Student: The target is a helix-turn-helix protein from Pontibacter, possibly just one domain of it.

Target sequence: MIFVIVSSCSVVKQREELLKALGIKIKEARIAKGLSHVQLASEADIAVSQVWRIETGKVNVTVVTLYAIADALDVSIYELLDSSRRGI

Starting minibinder: PVSEAEAIDELEEALEREFEDVEDLDDFLEEFDEFMNRFMRERGYRESYRIQRLFMEFQDLLFDLLEENPNIKEAIREAFIELRRRNQ

Predicted complex (target, then binder):
């Protein structure tokens, strides 16, 4: 029981860390382009609360939505996903 | 046609009633988008570019405030104060 609980928490923690890192990259790119939450939501054709959830790592964004966000921000999707390879 | 002031009053009353008992931010975020869609649809506000822009501004104010202070009711109240101030 304790072993299974620890394994489940470890997988959940890894996923949460990845989603938060992605959200930070998206927020940084949005601010750099001077867009509000509503403006990014409009450009990516998603709800404003969804932009907020994505930027705070509260949702597992779909590939299609991530592509729309990257396109709206005029950045490579790979720049958004490179959360584990900072600075090299 | 409904004035901007009347639309703001209607949204404030409906939103405060809908979320009177909300305490959890995740619950709020899950319900907010559907509430806004239903509110706009039921009143025909999707047909008014002015009202749509007004409520897009409200959403930007609200989500900016929630980043600073996740007290939902306080953020809603302050978002309406600022919205009215900007649109006088």
């Amino acid at each position: 029981m304790i072993f299974v609980i620890v394994s489940s928490c470890s997988v959940v923690k890894q996923r949460e860390e990845l989603l938060k890192a992605l959200g930070i990259k998206i927020k940084e790119a949005r601010i750099a382009k001077g867009l509000s939450h509503v403006q990014l939501a409009s450009e990516a054709d998603i709800a404003v609360s969804q932009v907020w959830r994505i930027e705070t790592g509260k949702v597992n964004v779909t590939v299609v939505t991530l592509y729309a966000i990257a396109d709206a921000l005029d950045v490579s999707i790979y720049e958004l996903l490179d959360s584990s390879r900072r600075g090299i | 046609p409904v004035s901007e002031a009347e639309a703001i009053d209607e949204l404030e009353e409906a939103l405060e009633r809908e979320f009177e008992d909300v305490e959890d931010l995740d619950d709020f975020l899950e319900e907010f988008d559907e509430f806004m869609n239903r509110f706009m649809r039921e009143r025909g506000y999707r047909e008014s570019y002015r009202i749509q822009r007004l409520f897009m501004e409200f959403q930007d104010l609200l989500f900016d405030l929630l980043e600073e202070n996740p007290n939902i009711k306080e953020a809603i109240r302050e978002a309406f104060i600022e919205l009215r101030r900007r649109n006088q």

Tutor: Every structure and every effect on binding here comes from computation, not experiment.

Student: Could L29M boost the binder's grip on the target?

Tutor: No, it is predicted to reduce binding. Leu29, in the binder's second helix, packs against the target's Trp52 and Arg53. With methionine, the prediction no longer settles on a reliable complex. Both are hydrophobic, so leucine's compact, branched shape may be what suits this spot. The starting design remains the baseline.

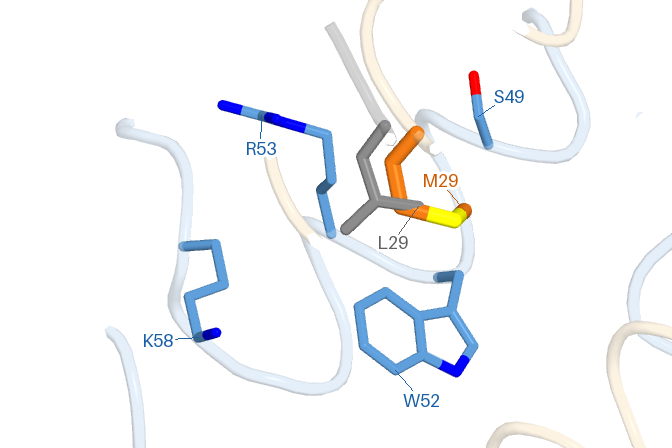
L29M near the target's Ser49, Trp52 and Arg53, with the old side chain gray, the new one orange and target residues blue. Throughout, dashed lines are the polar contacts of just the one model drawn; a bond that most other predictions lack is treated as absent in the text.

Student: Should F63D be avoided?

Tutor: Yes, predicted binding drops. Phe63, in the binder's third helix, rests on the target's Val48, Ser49 and Trp52. The aspartate variant has no dependable placement. It probably suffers from losing a broad nonpolar ring and from putting a charge against a largely greasy patch.

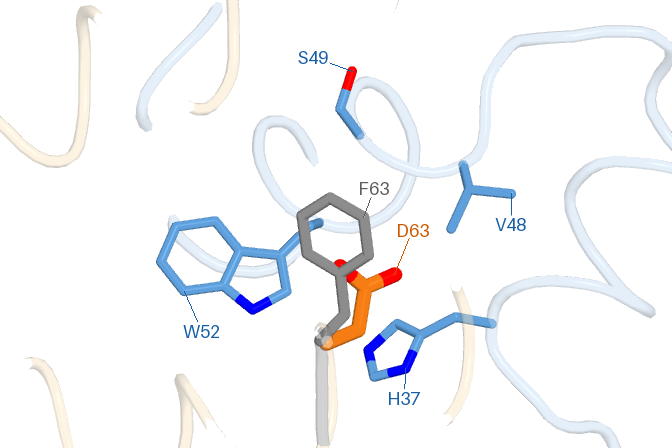
F63D, laid onto the earlier design's pose, with the target's His37, Val48, Ser49 and Trp52.

Student: What is the verdict on M56N?

Tutor: Beneficial, by prediction, and it becomes the baseline. Met56 in the third helix packs against the target's Val38, and asparagine keeps that contact. Elsewhere, the binder's Glu67 stops leaning on the target's Trp52. These contacts don't explain the gain, though a shorter, polar side chain may sit more easily here.

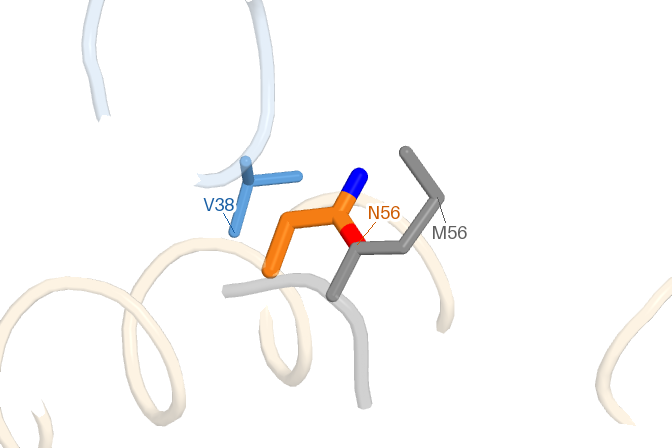
M56N beside the target's Val38.

Student: Choose one label for D60S: beneficial, detrimental, or neutral.

Tutor: Detrimental, with a large predicted loss. Asp60, one helical turn past Asn56, hydrogen-bonds to the target's Ser36 and to the backbone of Val38, against which it also packs. With serine, the binder's position becomes uncertain. A short, neutral hydroxyl probably cannot replace a carboxylate that accepts several hydrogen bonds at once.

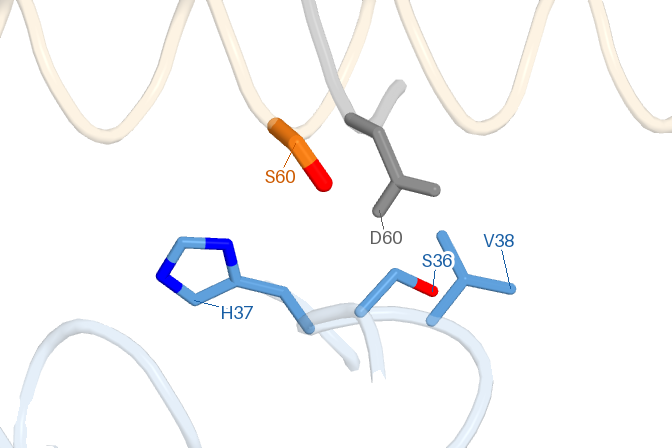
D60S with the target's Ser36, His37 and Val38.

Student: Would E67A hurt how this binder sticks to the target?

Tutor: No, it's predicted to help, actually, and it joins M56N in the baseline. Glu67, in the third helix, packs against the target's Lys27 and forms a salt bridge with it, whereas alanine only grazes the target's Trp52 and Thr56.

The neighbors rearrange, however. The binder's Asp64 takes over the bridge to Lys27, and its Gln59 meets the target's Val38. Its Asp60 trades hydrogen bonds with Ser36 and the Val38 backbone for one with His37, while its Asp33 leaves the target's Ala47. Removing a long side chain may let the helix settle better, so a salt bridge is not always worth preserving.

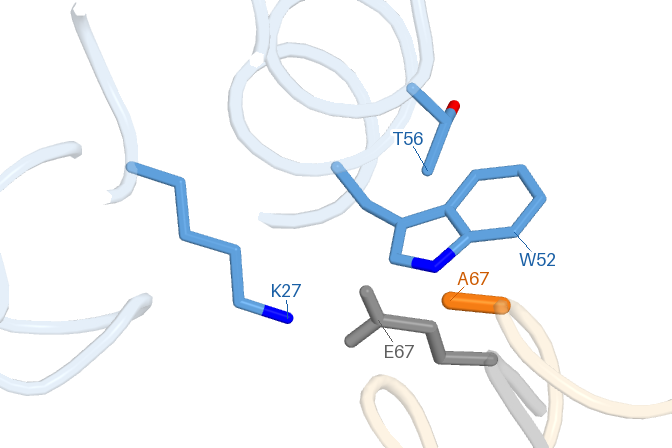
E67A with the target's Lys27, Trp52 and Thr56.

Student: Does the E30K variant lose affinity for the target?

Tutor: Yes, much of the predicted affinity is lost. Glu30, in the second helix, only brushes the target's Arg53, and lysine does the same. The likely cause is charge, which acts even without close contact: a side chain attracted to arginine gives way to one repelled by it.

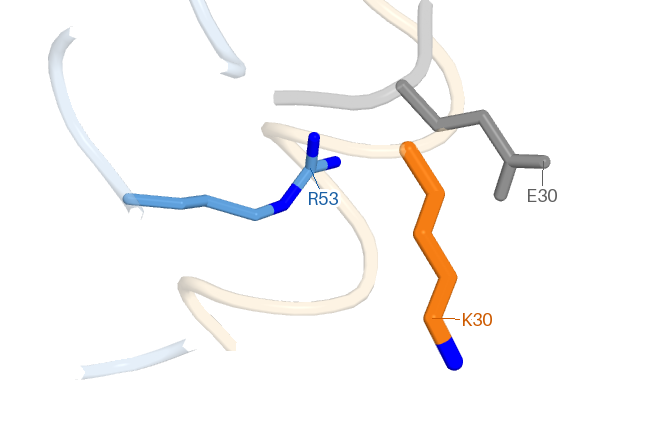
E30K beside the target's Arg53.

Student: Could N56M strengthen binding now that the binder carries Ala67?

Tutor: No, it is expected to weaken binding sharply. Asn56 packs against the target's Val38, and restoring methionine leaves no convincing bound arrangement. The starting design does accommodate methionine, so the interface with Ala67 may be less forgiving of a long side chain here. Asparagine stays.

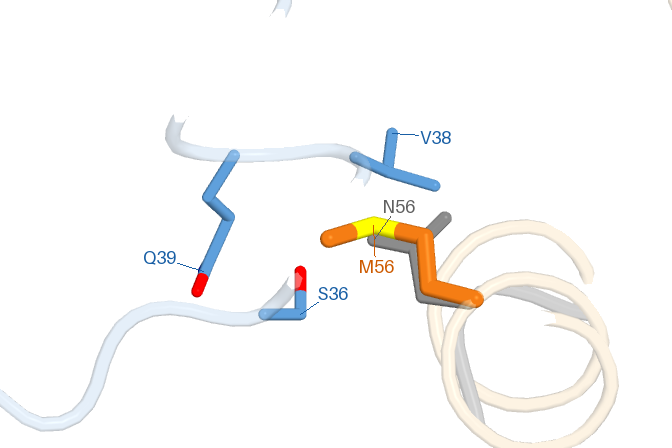
N56M, laid onto the earlier design's pose, with the target's Ser36, Val38 and Gln39.

Student: Should D33E be avoided?

Tutor: No, it boosts predicted binding. Asp33, in the second helix, packs against the target's Ser49 and hydrogen-bonds to its side chain and backbone. Glutamate instead lies against the target's Ala47 and Val48 and bonds to the Val48 backbone. Meanwhile, the binder's Glu30 gains a salt bridge with the target's Arg53, and its Leu29 loses touch with that arginine.

The extra methylene plausibly adds reach and packing surface while keeping the charge, and the new bridge may contribute too. The baseline now carries M56N, E67A and D33E.

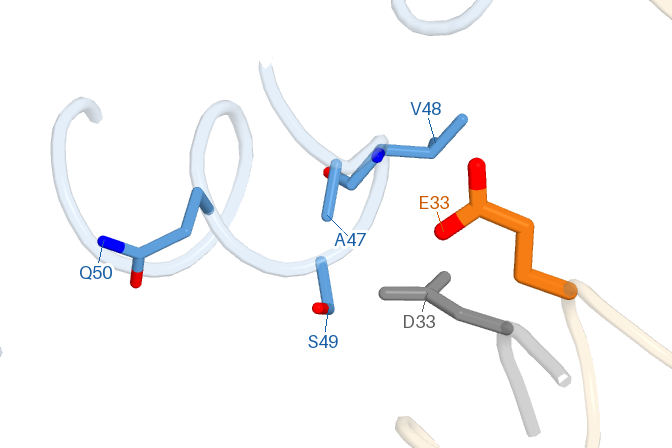
D33E with the target's Ala47, Val48, Ser49 and Gln50.

Student: And the verdict on Y49R?

Tutor: Neutral, as modelled. The binder's Tyr49, in the third helix, makes no lasting contact with the target, and neither does arginine. That probably explains why such a different side chain matters so little. The baseline keeps tyrosine.

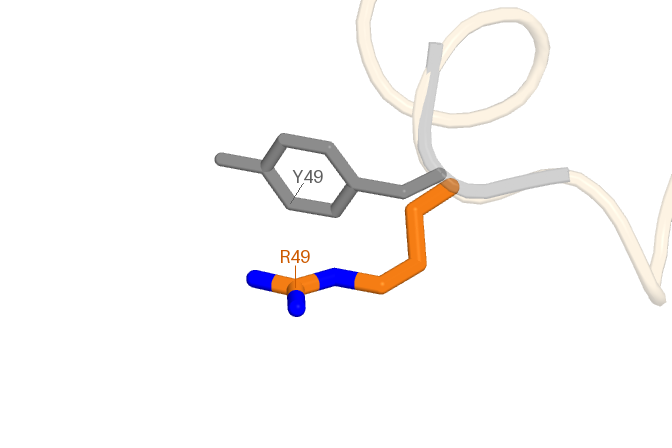
Y49R, with no target residue close enough to be drawn.

Student: Which label fits N56L: beneficial, detrimental, or neutral?

Tutor: Detrimental, and strongly so in the prediction. Asparagine packs against the target's Val38, while leucine touches both Val38 and Gln39, so the added contact brings no benefit. Together with methionine, this suggests that the position dislikes larger hydrophobic side chains, despite the neighboring valine.

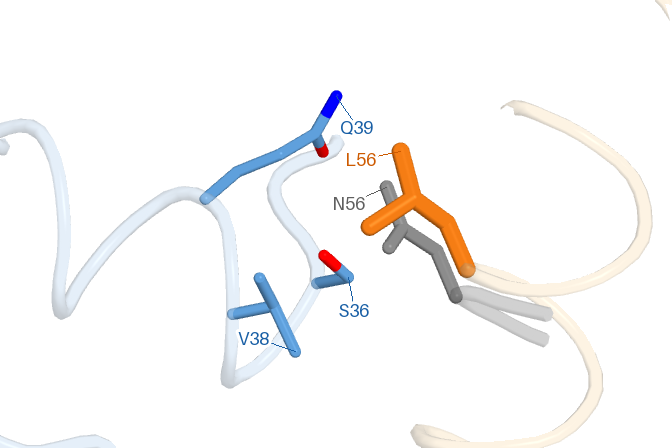
N56L with the target's Ser36, Val38 and Gln39.

Student: Would L29K hurt the binder's hold on the target?

Tutor: Yes, it's predicted to hurt badly. The binder's Leu29 lies against the target's Trp52, and with lysine no trustworthy complex emerges. Like methionine, lysine lacks leucine's branching. It also brings a positive charge near the target's Arg53, which may add to the penalty.

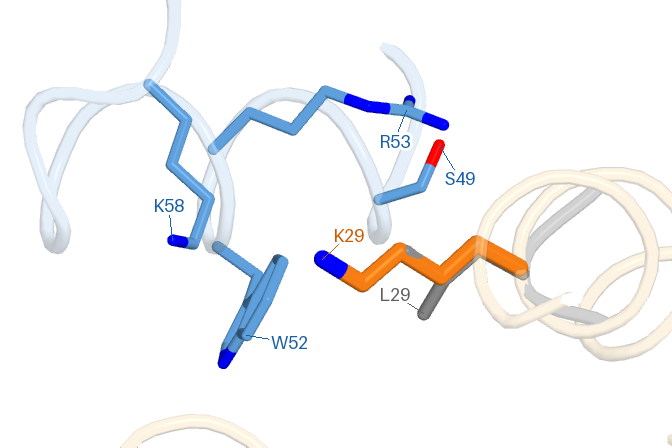
L29K, laid onto the earlier design's pose, with the target's Trp52, Arg53 and Lys58.

Student: Does the N56S variant lose affinity?

Tutor: Yes, predicted affinity is lost, though less severely than with leucine. Serine gains a hydrogen bond to the target's Ser36 but gives up asparagine's packing on Val38. Asparagine seems to strike a balance: it is polar and modest in size, yet long enough to reach the valine.

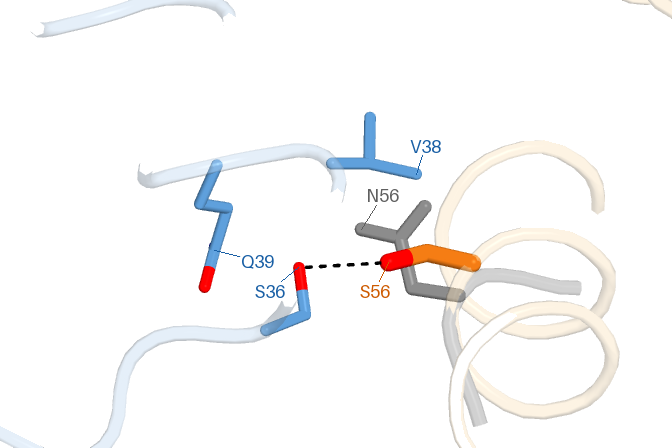
N56S with the target's Ser36, Val38 and Gln39.

Student: Could D60N improve binding?

Tutor: No, it is predicted to reduce binding a great deal. In this baseline, the binder's Asp60 packs against the target's Ser36 and hydrogen-bonds to both the backbone and side chain of His37. With asparagine, the docking becomes unreliable. The shape is nearly identical, but the charge is gone and one oxygen acceptor becomes a donor. Taken with serine's result, that points to a need for the carboxylate itself.

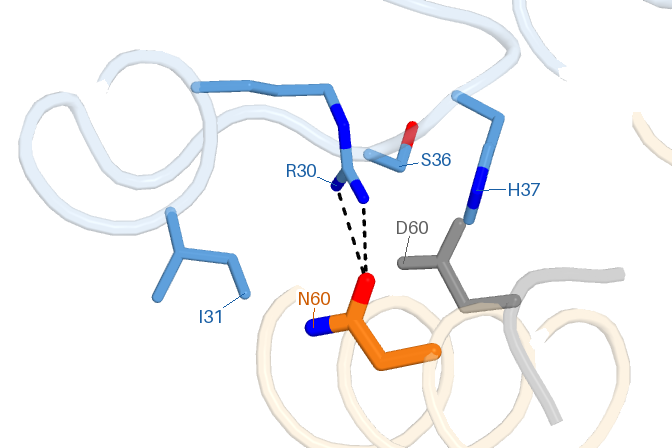
D60N with the target's Arg30, Ile31, Ser36 and His37.

Student: Is F63W a change to avoid?

Tutor: Yes, computed binding drops steeply. The binder's Phe63 packs against the target's His37, Val48 and Trp52, and its backbone hydrogen-bonds to Trp52. Tryptophan keeps all of these, so the contacts don't account for the loss. The larger ring may strain a space that phenylalanine already fills.

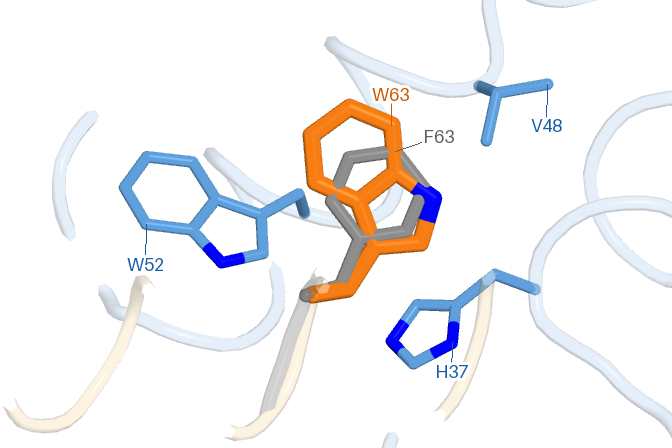
F63W with the target's His37, Val48 and Trp52.

Student: Verdict on A67M?

Tutor: Detrimental, by a wide predicted margin. The binder's Ala67 makes only glancing contact with the target's Trp52 and Thr56, which could look like room to fill. With methionine, though, the model finds no clear way to seat the binder. Since glutamate also ranks below alanine, being small seems to be the advantage here.

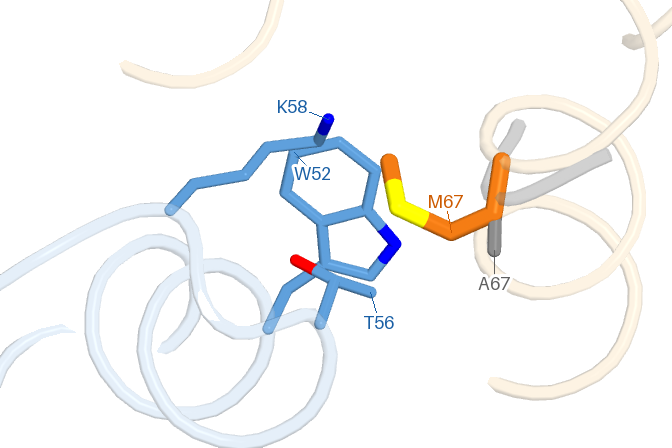
A67M, laid onto the earlier design's pose, with the target's Trp52, Thr56 and Lys58.

Student: Is L29S beneficial, detrimental, or neutral?

Tutor: Detrimental, with a heavy loss expected. Serine replaces the leucine that packs on the target's Trp52, and the predicted complex becomes doubtful. It is probably too small and polar to cover the ring. Neither methionine, lysine nor serine matches leucine, which suggests that shape and hydrophobicity both count.

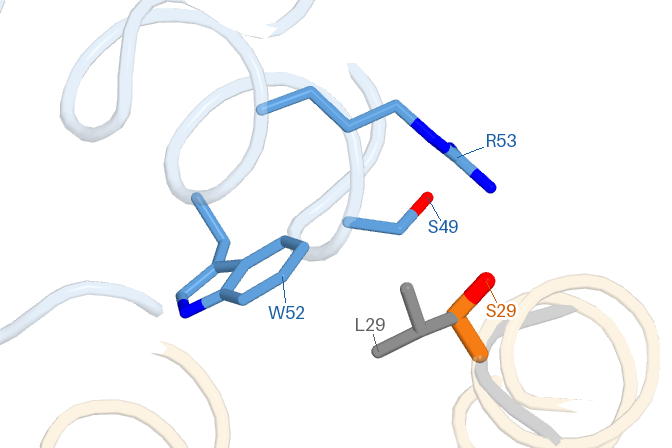
L29S, laid onto the earlier design's pose, with the target's Ser49, Trp52 and Arg53.

Student: Would L25Y hurt how the binder sticks?

Tutor: Yes, it's predicted to hurt considerably. Leu25, one turn before Leu29 in the binder's second helix, also packs on the target's Trp52. Tyrosine keeps that contact, so the cause isn't evident. Its longer, rigid ring and polar hydroxyl may fit poorly among the side chains around the tryptophan.

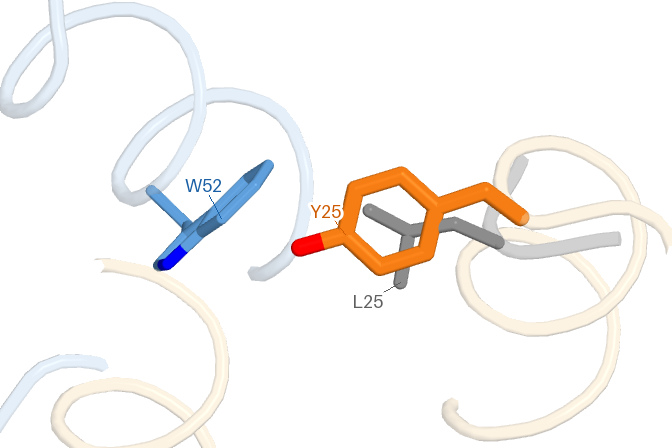
L25Y beside the target's Trp52.

Student: Does the F63H variant give up affinity?

Tutor: Yes, a large share of its predicted affinity. The binder's Phe63 nestles against the target's His37, Val48 and Trp52, whereas the histidine variant cannot be placed with confidence. Histidine is aromatic but smaller and more polar. With aspartate and tryptophan also faring worse, the site appears to want a nonpolar ring of phenylalanine's size.

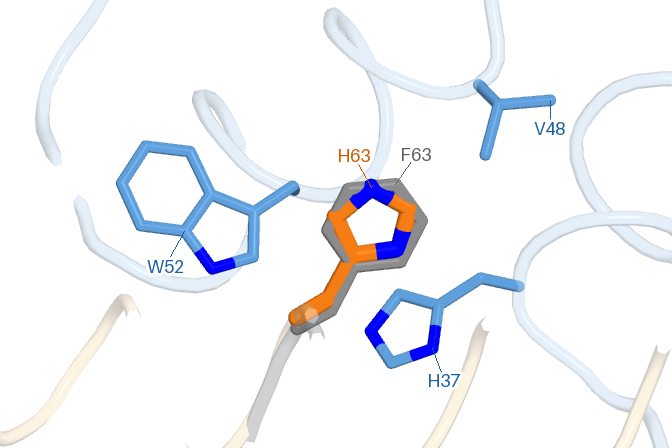
F63H, laid onto the earlier design's pose, with the target's His37, Val48 and Trp52.

Student: Which design comes out best overall?

Tutor: The one carrying D33E, M56N and E67A. It is predicted to bind far better than the starting design, and its interface is modelled with confidence.

Final sequence: PVSEAEAIDELEEALEREFEDVEDLDDFLEEFEEFMNRFMRERGYRESYRIQRLFNEFQDLLFDLLAENPNIKEAIREAFIELRRRNQ

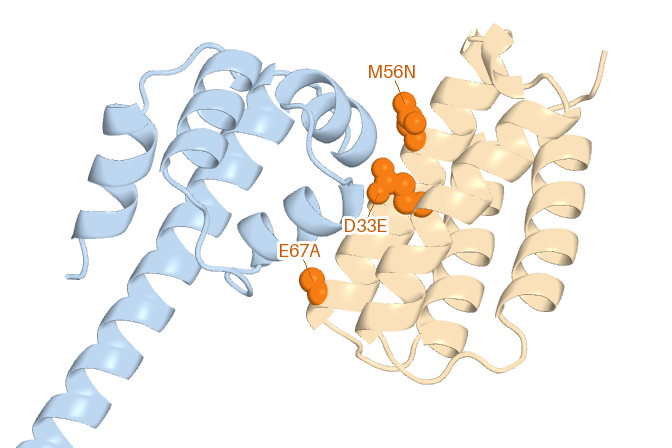
The whole final complex, with the target pale blue, the binder pale orange and side chains that differ from the start as orange spheres.

Student: So what does this target want from a binder?

Tutor: The predictions favor a close nonpolar fit around the target's Trp52, supplied by the binder's Leu25, Leu29, Phe63 and Leu66. Every replacement tried at the first three fares worse, even a similar one, while Leu66 is untested.

Around that core, they favor acidic binder residues. Asp60 hydrogen-bonds to the target's His37, and Glu33 reaches the backbone of its Val48. Asp26 and Glu30 pair with the target's Arg53, and Asp64 with its Lys27, although Asp26 and Asp64 are supported only by their contacts.

They also favor restraint in size: asparagine at binder position 56, sharing the target's Val38 with Gln59, and alanine at 67. The things to avoid are larger hydrophobic side chains at 56, long ones at 67, bigger rings at 25 or 63, polar replacements in the core, positive charge near the target's Arg53, and loss of the carboxylate at 60.